Side-chain swaps in an antibody Fv against an Actinomycetes DUF3052 family protein

The site on this DUF3052 family protein from Actinomycetes posed a mixed chemical problem. Its strands presented valine, leucine and aromatic side chains close to charged groups, so a binder had to cover nonpolar surface without leaving polar atoms buried and unpaired. All structures and binding effects described here were predicted from computer models, and none was measured.

Target sequence: MVAFHREYARLAGEAAGLVEDLADHAALWIAWPRRAAGHVSDITENGLREVFLPLGVVDVKVAALGEDWSGLKFVRRKENRTENRKENRTENQKEKRRS

Starting Fv: VH: QVQLVQSGAEVKKPGASVKVSCKASGYTFTKYIINWVRQAPGQGLEWMGWIIPSLGITNYAQKVQGRVTMTADTSTSTAYMDLRSLRSDDTAVYYCARGPWLYPDEDFDVWGQGTTVTVSS VL: DIVMTQTPLSLSVTPGQPASISCKSSQSLLQGAGDNDLYWYLQKPGQPPQLLIYKASNRASGVPDRFSGSGSGTDFTLKISRVEAEDVGIYYCMQSLQEPNTFGQGTKVEIK

The two are predicted to dock like this:
Amino acid sequence: MVAFHREYARLAGEAAGLVEDLADHAALWIAWPRRAAGHVSDITENGLREVFLPLGVVDVKVAALGEDWSGLKFVRRKENRTENRKENRTENQKEKRRS
Amino acid sequence: QVQLVQSGAEVKKPGASVKVSCKASGYTFTKYIINWVRQAPGQGLEWMGWIIPSLGITNYAQKVQGRVTMTADTSTSTAYMDLRSLRSDDTAVYYCARGPWLYPDEDFDVWGQGTTVTVSS
Amino acid sequence: DIVMTQTPLSLSVTPGQPASISCKSSQSLLQGAGDNDLYWYLQKPGQPPQLLIYKASNRASGVPDRFSGSGSGTDFTLKISRVEAEDVGIYYCMQSLQEPNTFGQGTKVEIK
Repeated sequence: MVAFHREYARLAGEAAGLVEDLADHAALWIAWPRRAAGHVSDITENGLREVFLPLGVVDVKVAALGEDWSGLKFVRRKENRTENRKENRTENQKEKRRS
Repeated sequence: QVQLVQSGAEVKKPGASVKVSCKASGYTFTKYIINWVRQAPGQGLEWMGWIIPSLGITNYAQKVQGRVTMTADTSTSTAYMDLRSLRSDDTAVYYCARGPWLYPDEDFDVWGQGTTVTVSS
Repeated sequence: DIVMTQTPLSLSVTPGQPASISCKSSQSLLQGAGDNDLYWYLQKPGQPPQLLIYKASNRASGVPDRFSGSGSGTDFTLKISRVEAEDVGIYYCMQSLQEPNTFGQGTKVEIK
């Protein structure tokens, strides 16, 4: 899965959907305008981490995606893959019902 | 079966260009990257760059920046590496190798058989 | 660039004996997911490299269990518990954490 974004607010609003649609062993690449090429954007590498790490993914690689884009590769944490995520949701649902 | 099959050996003069092909089969070509790696006679392995075939996006090693063009034809599942302004120190075996893009994270898990390029006057 | 240093550069081993190859990186190869982006390849004579070990310790499909990888951070080891004639070739470590991807110098393994 590859998503190209120029604006932090739109990215932040779409992030949960991107992670939900991500297959357990697939990579999610987020591309943003490359500062080394002279582009301006309110998206930063650390800003991407702030948005995506709470969603159960982790960054594993930074790369230039051609001349105009920077890319950050996210993968689902092993404990948050679809089978474990369903178990975690089920456990959370059980905890809410019990409490 | 997953395979990368490369074009045949080439003999070139200094200043010429060479274009090596790498045909993929047995997997979804657009969901992996293609790396290019070379090995001079009696030497180790040197990464040259990669291409993301689905997007046409490339990243080149500094040593070959400006002399190399990597392309891909998704309709034939074939990647190409074009090296220009050849020098004698470009004499090497050139390999393509599959890398992770949208699928599992085993890097360089499948290699082409190699293409020998000899640059001599 | 991350420098990969292999030792020894050459091994001569009696068949059936163990072998050990060290690979040291100039920077930690530990990624955010807790894996090390360290790979081992064998290049048999006249052949392309083949993947032996991915992410420091995982055997690739079809690789015999006499091959094992270990280590974390900057220090990694490939072990062959009992060297066989088919294990002859040059062994390379490679890092995939940062571009350019870089390889160790290689360790040539020969049979006595």

Residues were numbered sequentially along each chain, with no antibody numbering scheme. Each variant was made from the best design so far and compared with it.

The predicted interaction between the target and the light A33V variant was essentially unaffected. In CDR-L1, alanine had only grazed target V58, V60 and V75. Valine packed against these and target K78, and light Q31 gained a hydrogen bond to the backbone of target V60. The added contacts brought no evident benefit, and alanine was retained.

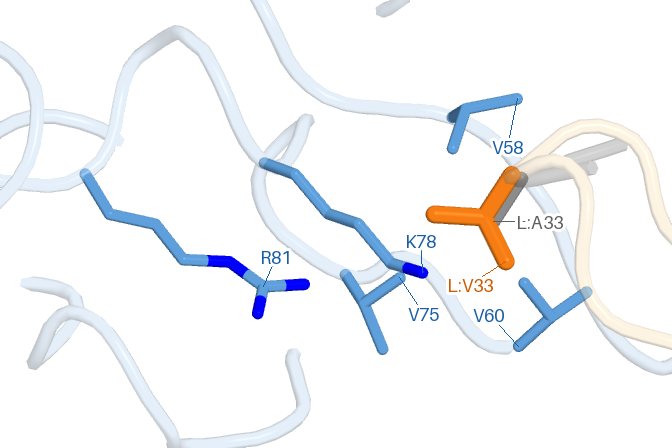
Light A33V, with the old side chain in gray, the new one in orange and target V58, V60, V75, K78 and R81 in blue. These views use one predicted model apiece and draw its polar contacts as dashes; a bond that most other predictions lack is treated as absent in the text.

Heavy L102T together with light D35N was expected to weaken binding greatly. The CDR-H3 leucine had rested against target M1, whereas the CDR-L1 aspartate had no consistent partner. The variant could not be placed reliably on the target. Lost nonpolar surface or lost charge could have been responsible, and neither swap was kept.

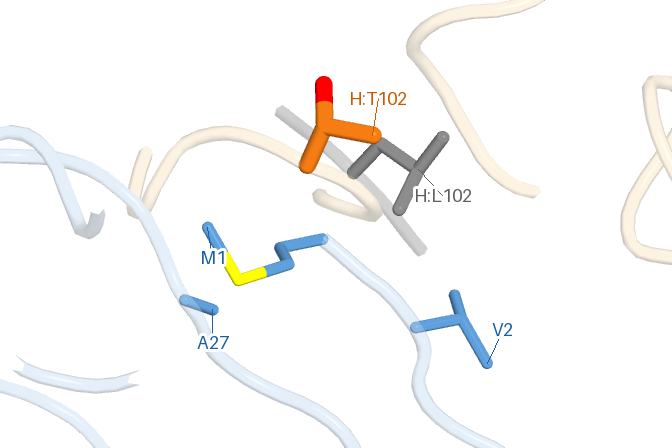
Heavy L102T with target M1, V2 and A27.

For the variant combining heavy L102I and light G32P, predicted binding was far weaker than that of the best design so far. No dependable complex emerged. Isoleucine moved a branch nearer the backbone at the position facing target M1, while proline replaced a flexible CDR-L1 glycine that had brushed target V58 and D59. Either could have distorted its loop, and both were dropped.

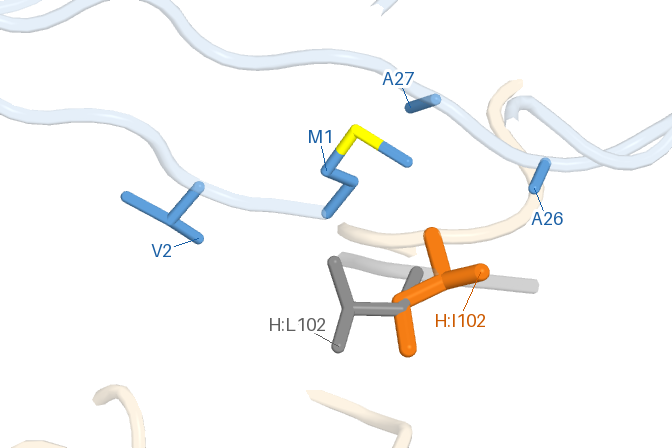
Heavy L102I, laid onto the earlier design's pose, with target M1, V2, A26 and A27.

The computed effect of heavy I57N with heavy L102K was a large reduction in binding. Heavy I57, in CDR-H2, had packed against target L65, and heavy L102 against target M1. With both made polar, the binding mode became uncertain, plausibly through loss of hydrophobic contact, although the two effects could not be separated. The pair was discarded.

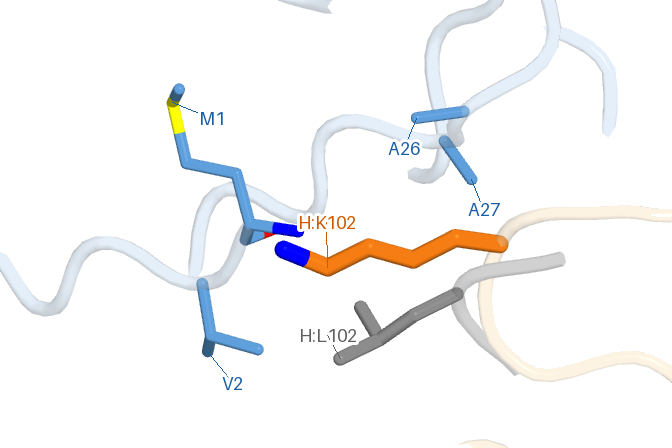
Heavy L102K, laid onto the earlier design's pose, with target M1, V2, A26 and A27.

Under heavy I52F, modelled affinity for the target fell sharply. This CDR-H2 isoleucine had made only glancing contact with target L65, and the variant had no well-defined placement. The rigid ring may have crowded the target or neighboring binder residues. The starting design remained the best design so far.

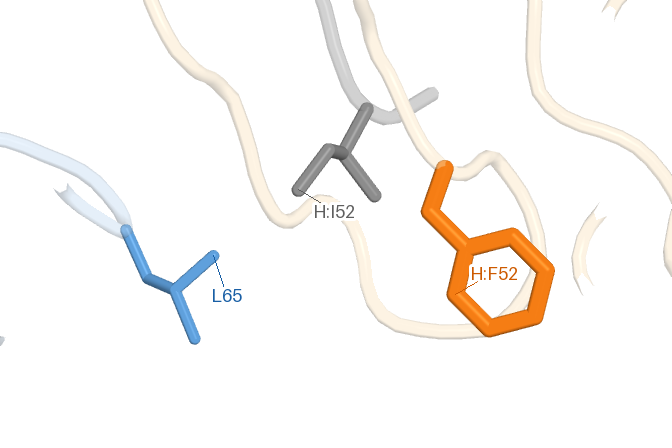
Heavy I52F with target L65.

Taken alone, the light Q31D variant was predicted to bind more tightly than the best design so far. Aspartate lay against target V60, as glutamine had, and the adjacent light G32 gained a backbone-to-backbone hydrogen bond with target D59. The shorter side chain may have let CDR-L1 settle against the target strand. This swap was carried forward.

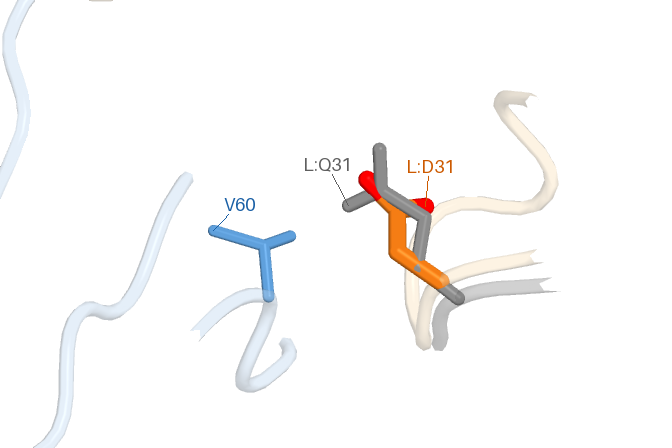
Light Q31D with target V60.

The modelled interaction between the target and the heavy W101F variant was about the same as before. In CDR-H3, both aromatic residues packed against target V2 and W29 and made a hydrogen bond from their backbone to W29. The smaller ring apparently sufficed but offered no advantage, so tryptophan stayed.

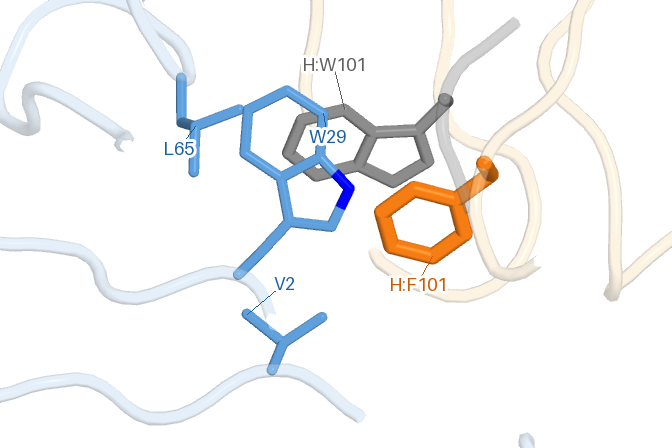
Heavy W101F with target V2, W29 and L65.

Heavy K31G was expected to leave binding much as it was. Neither lysine nor glycine at this CDR-H1 position touched the target consistently, which suggested that the side chain contributed little to the interface. The swap was not adopted.

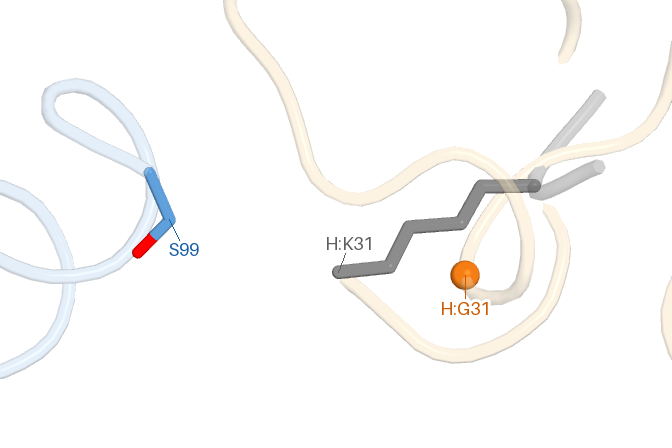
Heavy K31G with target S99.

For the light A33M variant, expected binding was much weaker than that of the best design so far. Alanine had sat just within reach of target V58, D59, V60 and V75, and methionine yielded no reliable complex. Since valine had been tolerated, the space probably admitted a compact side chain but not a long one. Alanine was kept.

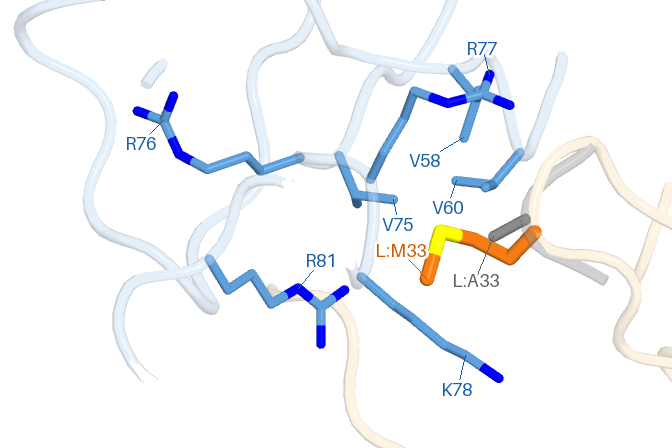
Light A33M with target V58, V60, V75, R76, R77, K78 and R81.

The predicted effect of heavy L102M on binding was neutral. Methionine preserved the backbone-to-backbone hydrogen bond with target A27, although packing against target M1 was lost, as was that between heavy P104 and target H25. The M1 contact thus appeared dispensable, and its loss alone seemed unlikely to explain the earlier paired swaps at this position. Leucine remained in place.

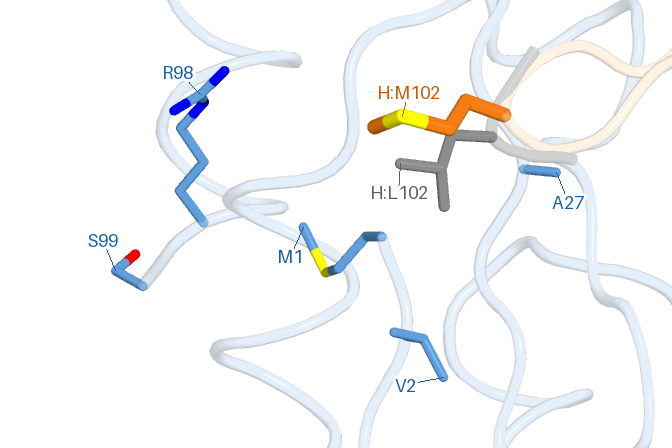
Heavy L102M with target M1, V2, A27, R98 and S99.

Under light D31L, computed affinity dropped steeply. Leucine might have seemed a natural partner for target V60, which the aspartate had contacted, yet no trustworthy arrangement of the complex was found. Given the results with glutamine and aspartate, CDR-L1 probably needed a polar residue here, perhaps to hold its shape. The swap was rejected.

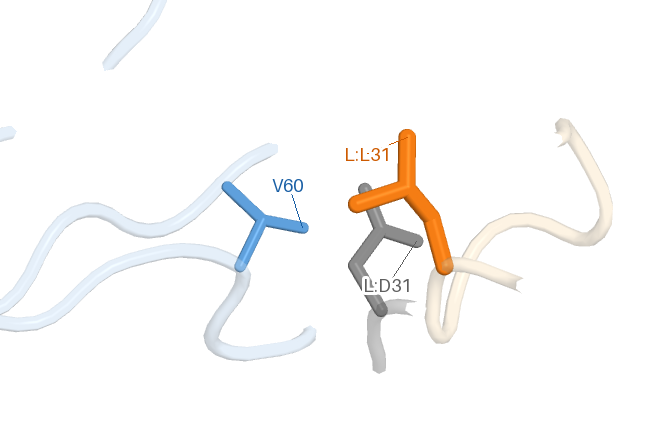
Light D31L with target V60.

On its own, the heavy P104I variant was predicted to bind the target more tightly than the best design so far. The CDR-H3 proline had packed against target H25. Isoleucine kept that contact, reached target V75 and formed a backbone-to-backbone hydrogen bond with H25. Proline lacks an amide hydrogen, so the swap plausibly helped by supplying both a donor and more nonpolar surface. A backbone hydrogen bond between heavy T58 and target G66 was lost, but the variant became the best design so far.

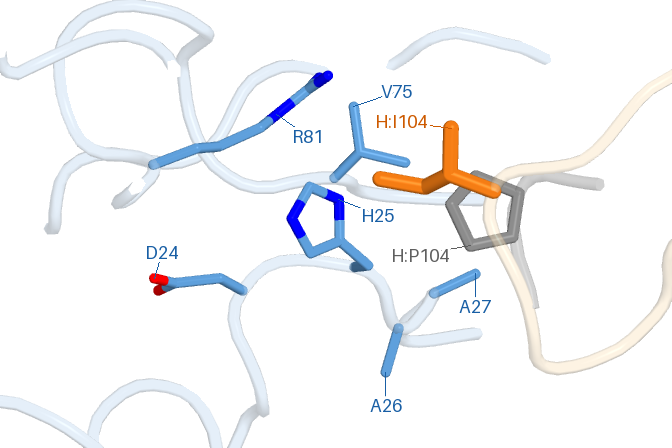
Heavy P104I with target D24, H25, A26, A27, V75 and R81.

The computed interaction between the target and the light D31N variant was largely unchanged. Asparagine rested against target V60 just as aspartate had. Together with the glutamine and leucine results, this suggested that short length and polarity mattered more than negative charge. Aspartate was retained.

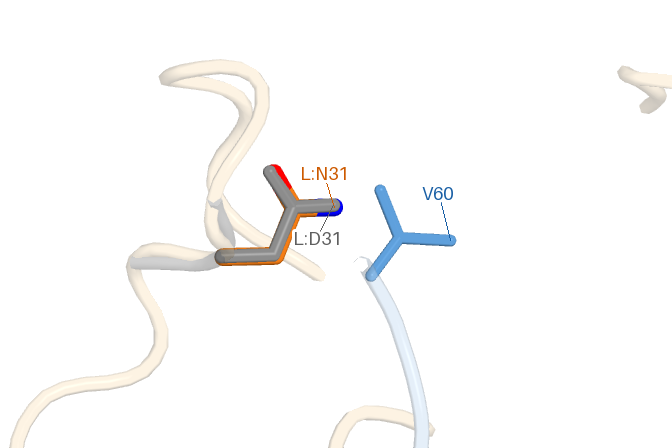
Light D31N with target V60.

Light A33V, now in a design carrying light Q31D and heavy P104I, was expected to leave binding about as it was. Valine again turned marginal contacts into packing against target V58, V60, V75 and K78. The hydrogen bond between heavy T58 and target G66 returned, while those joining heavy N59 to target A64 and light G32 to target D59 disappeared. Gains and losses may have cancelled, and the swap was set aside.

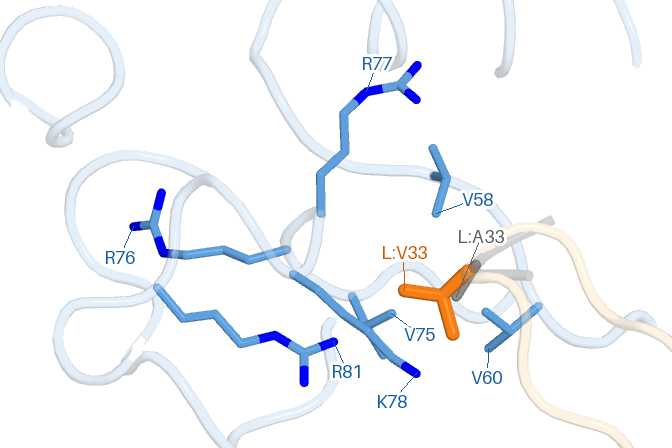
Light A33V with target V58, V60, V75, R76, R77, K78 and R81.

For the variant combining heavy D107S and heavy D109G, predicted binding was stronger than that of the best design so far. Neither CDR-H3 position had a persistent target contact before or after, but light E99 in CDR-L3 gained a salt bridge with target K61. Removing the carboxylates may have altered the loop's shape or local electrostatics. The effect appeared indirect and could not be assigned to either swap alone. Both were kept.

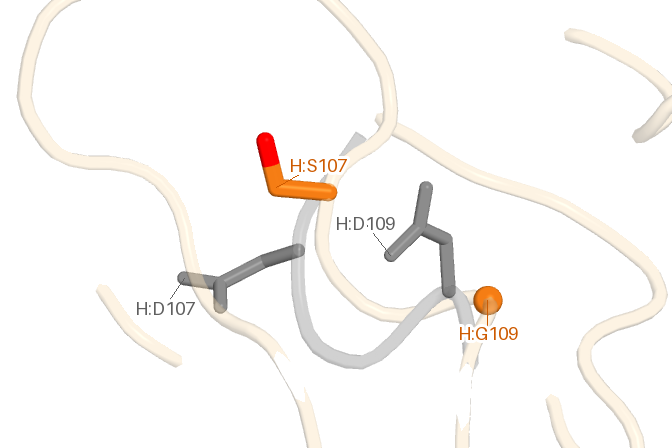
Heavy D107S and D109G, with the old binder laid onto the new pose and no target residue near enough to be drawn.

The best design overall carried light Q31D and heavy P104I, D107S and D109G. It was predicted to bind far better than the starting Fv, and its interface was modelled with confidence.

Final Fv: VH: QVQLVQSGAEVKKPGASVKVSCKASGYTFTKYIINWVRQAPGQGLEWMGWIIPSLGITNYAQKVQGRVTMTADTSTSTAYMDLRSLRSDDTAVYYCARGPWLYIDESFGVWGQGTTVTVSS VL: DIVMTQTPLSLSVTPGQPASISCKSSQSLLDGAGDNDLYWYLQKPGQPPQLLIYKASNRASGVPDRFSGSGSGTDFTLKISRVEAEDVGIYYCMQSLQEPNTFGQGTKVEIK

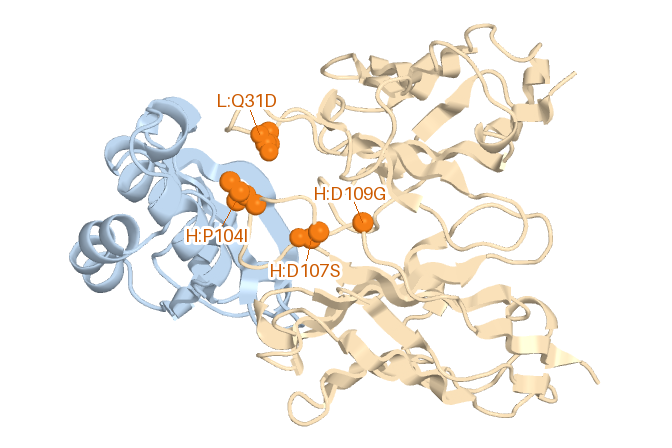
The whole final complex, with the target in pale blue, the binder in pale orange and side chains that differ from the start as orange spheres.

The predictions favored a binder that combined nonpolar packing with backbone hydrogen bonds. In CDR-H3, this meant tryptophan or phenylalanine at heavy 101 against target V2 and W29, leucine or methionine at heavy 102 with its backbone paired to target A27, and isoleucine in place of proline at heavy 104 against target H25 and V75. Heavy Y103 lay against target E95 and R98. In CDR-H2, heavy L55 and I57 covered target F4 and L65, respectively, and heavy N59 bonded to the backbone of target A64.

On the light chain, the models preferred a short polar residue at 31 beside target V60 and a compact one at 33, with G32 between them paired to the backbone of target D59. Light D35 and E99 formed salt bridges with target K78 and K61, respectively, and the backbone of light S96 also bonded to K61. Away from the contact surface, serine and glycine at heavy 107 and 109 were jointly preferred to aspartates. The predictions argued against phenylalanine at heavy 52, leucine at light 31 and methionine at light 33. They also disfavored heavy L102T with light D35N, heavy L102I with light G32P, and heavy I57N with heavy L102K, although these swaps were tested only as pairs.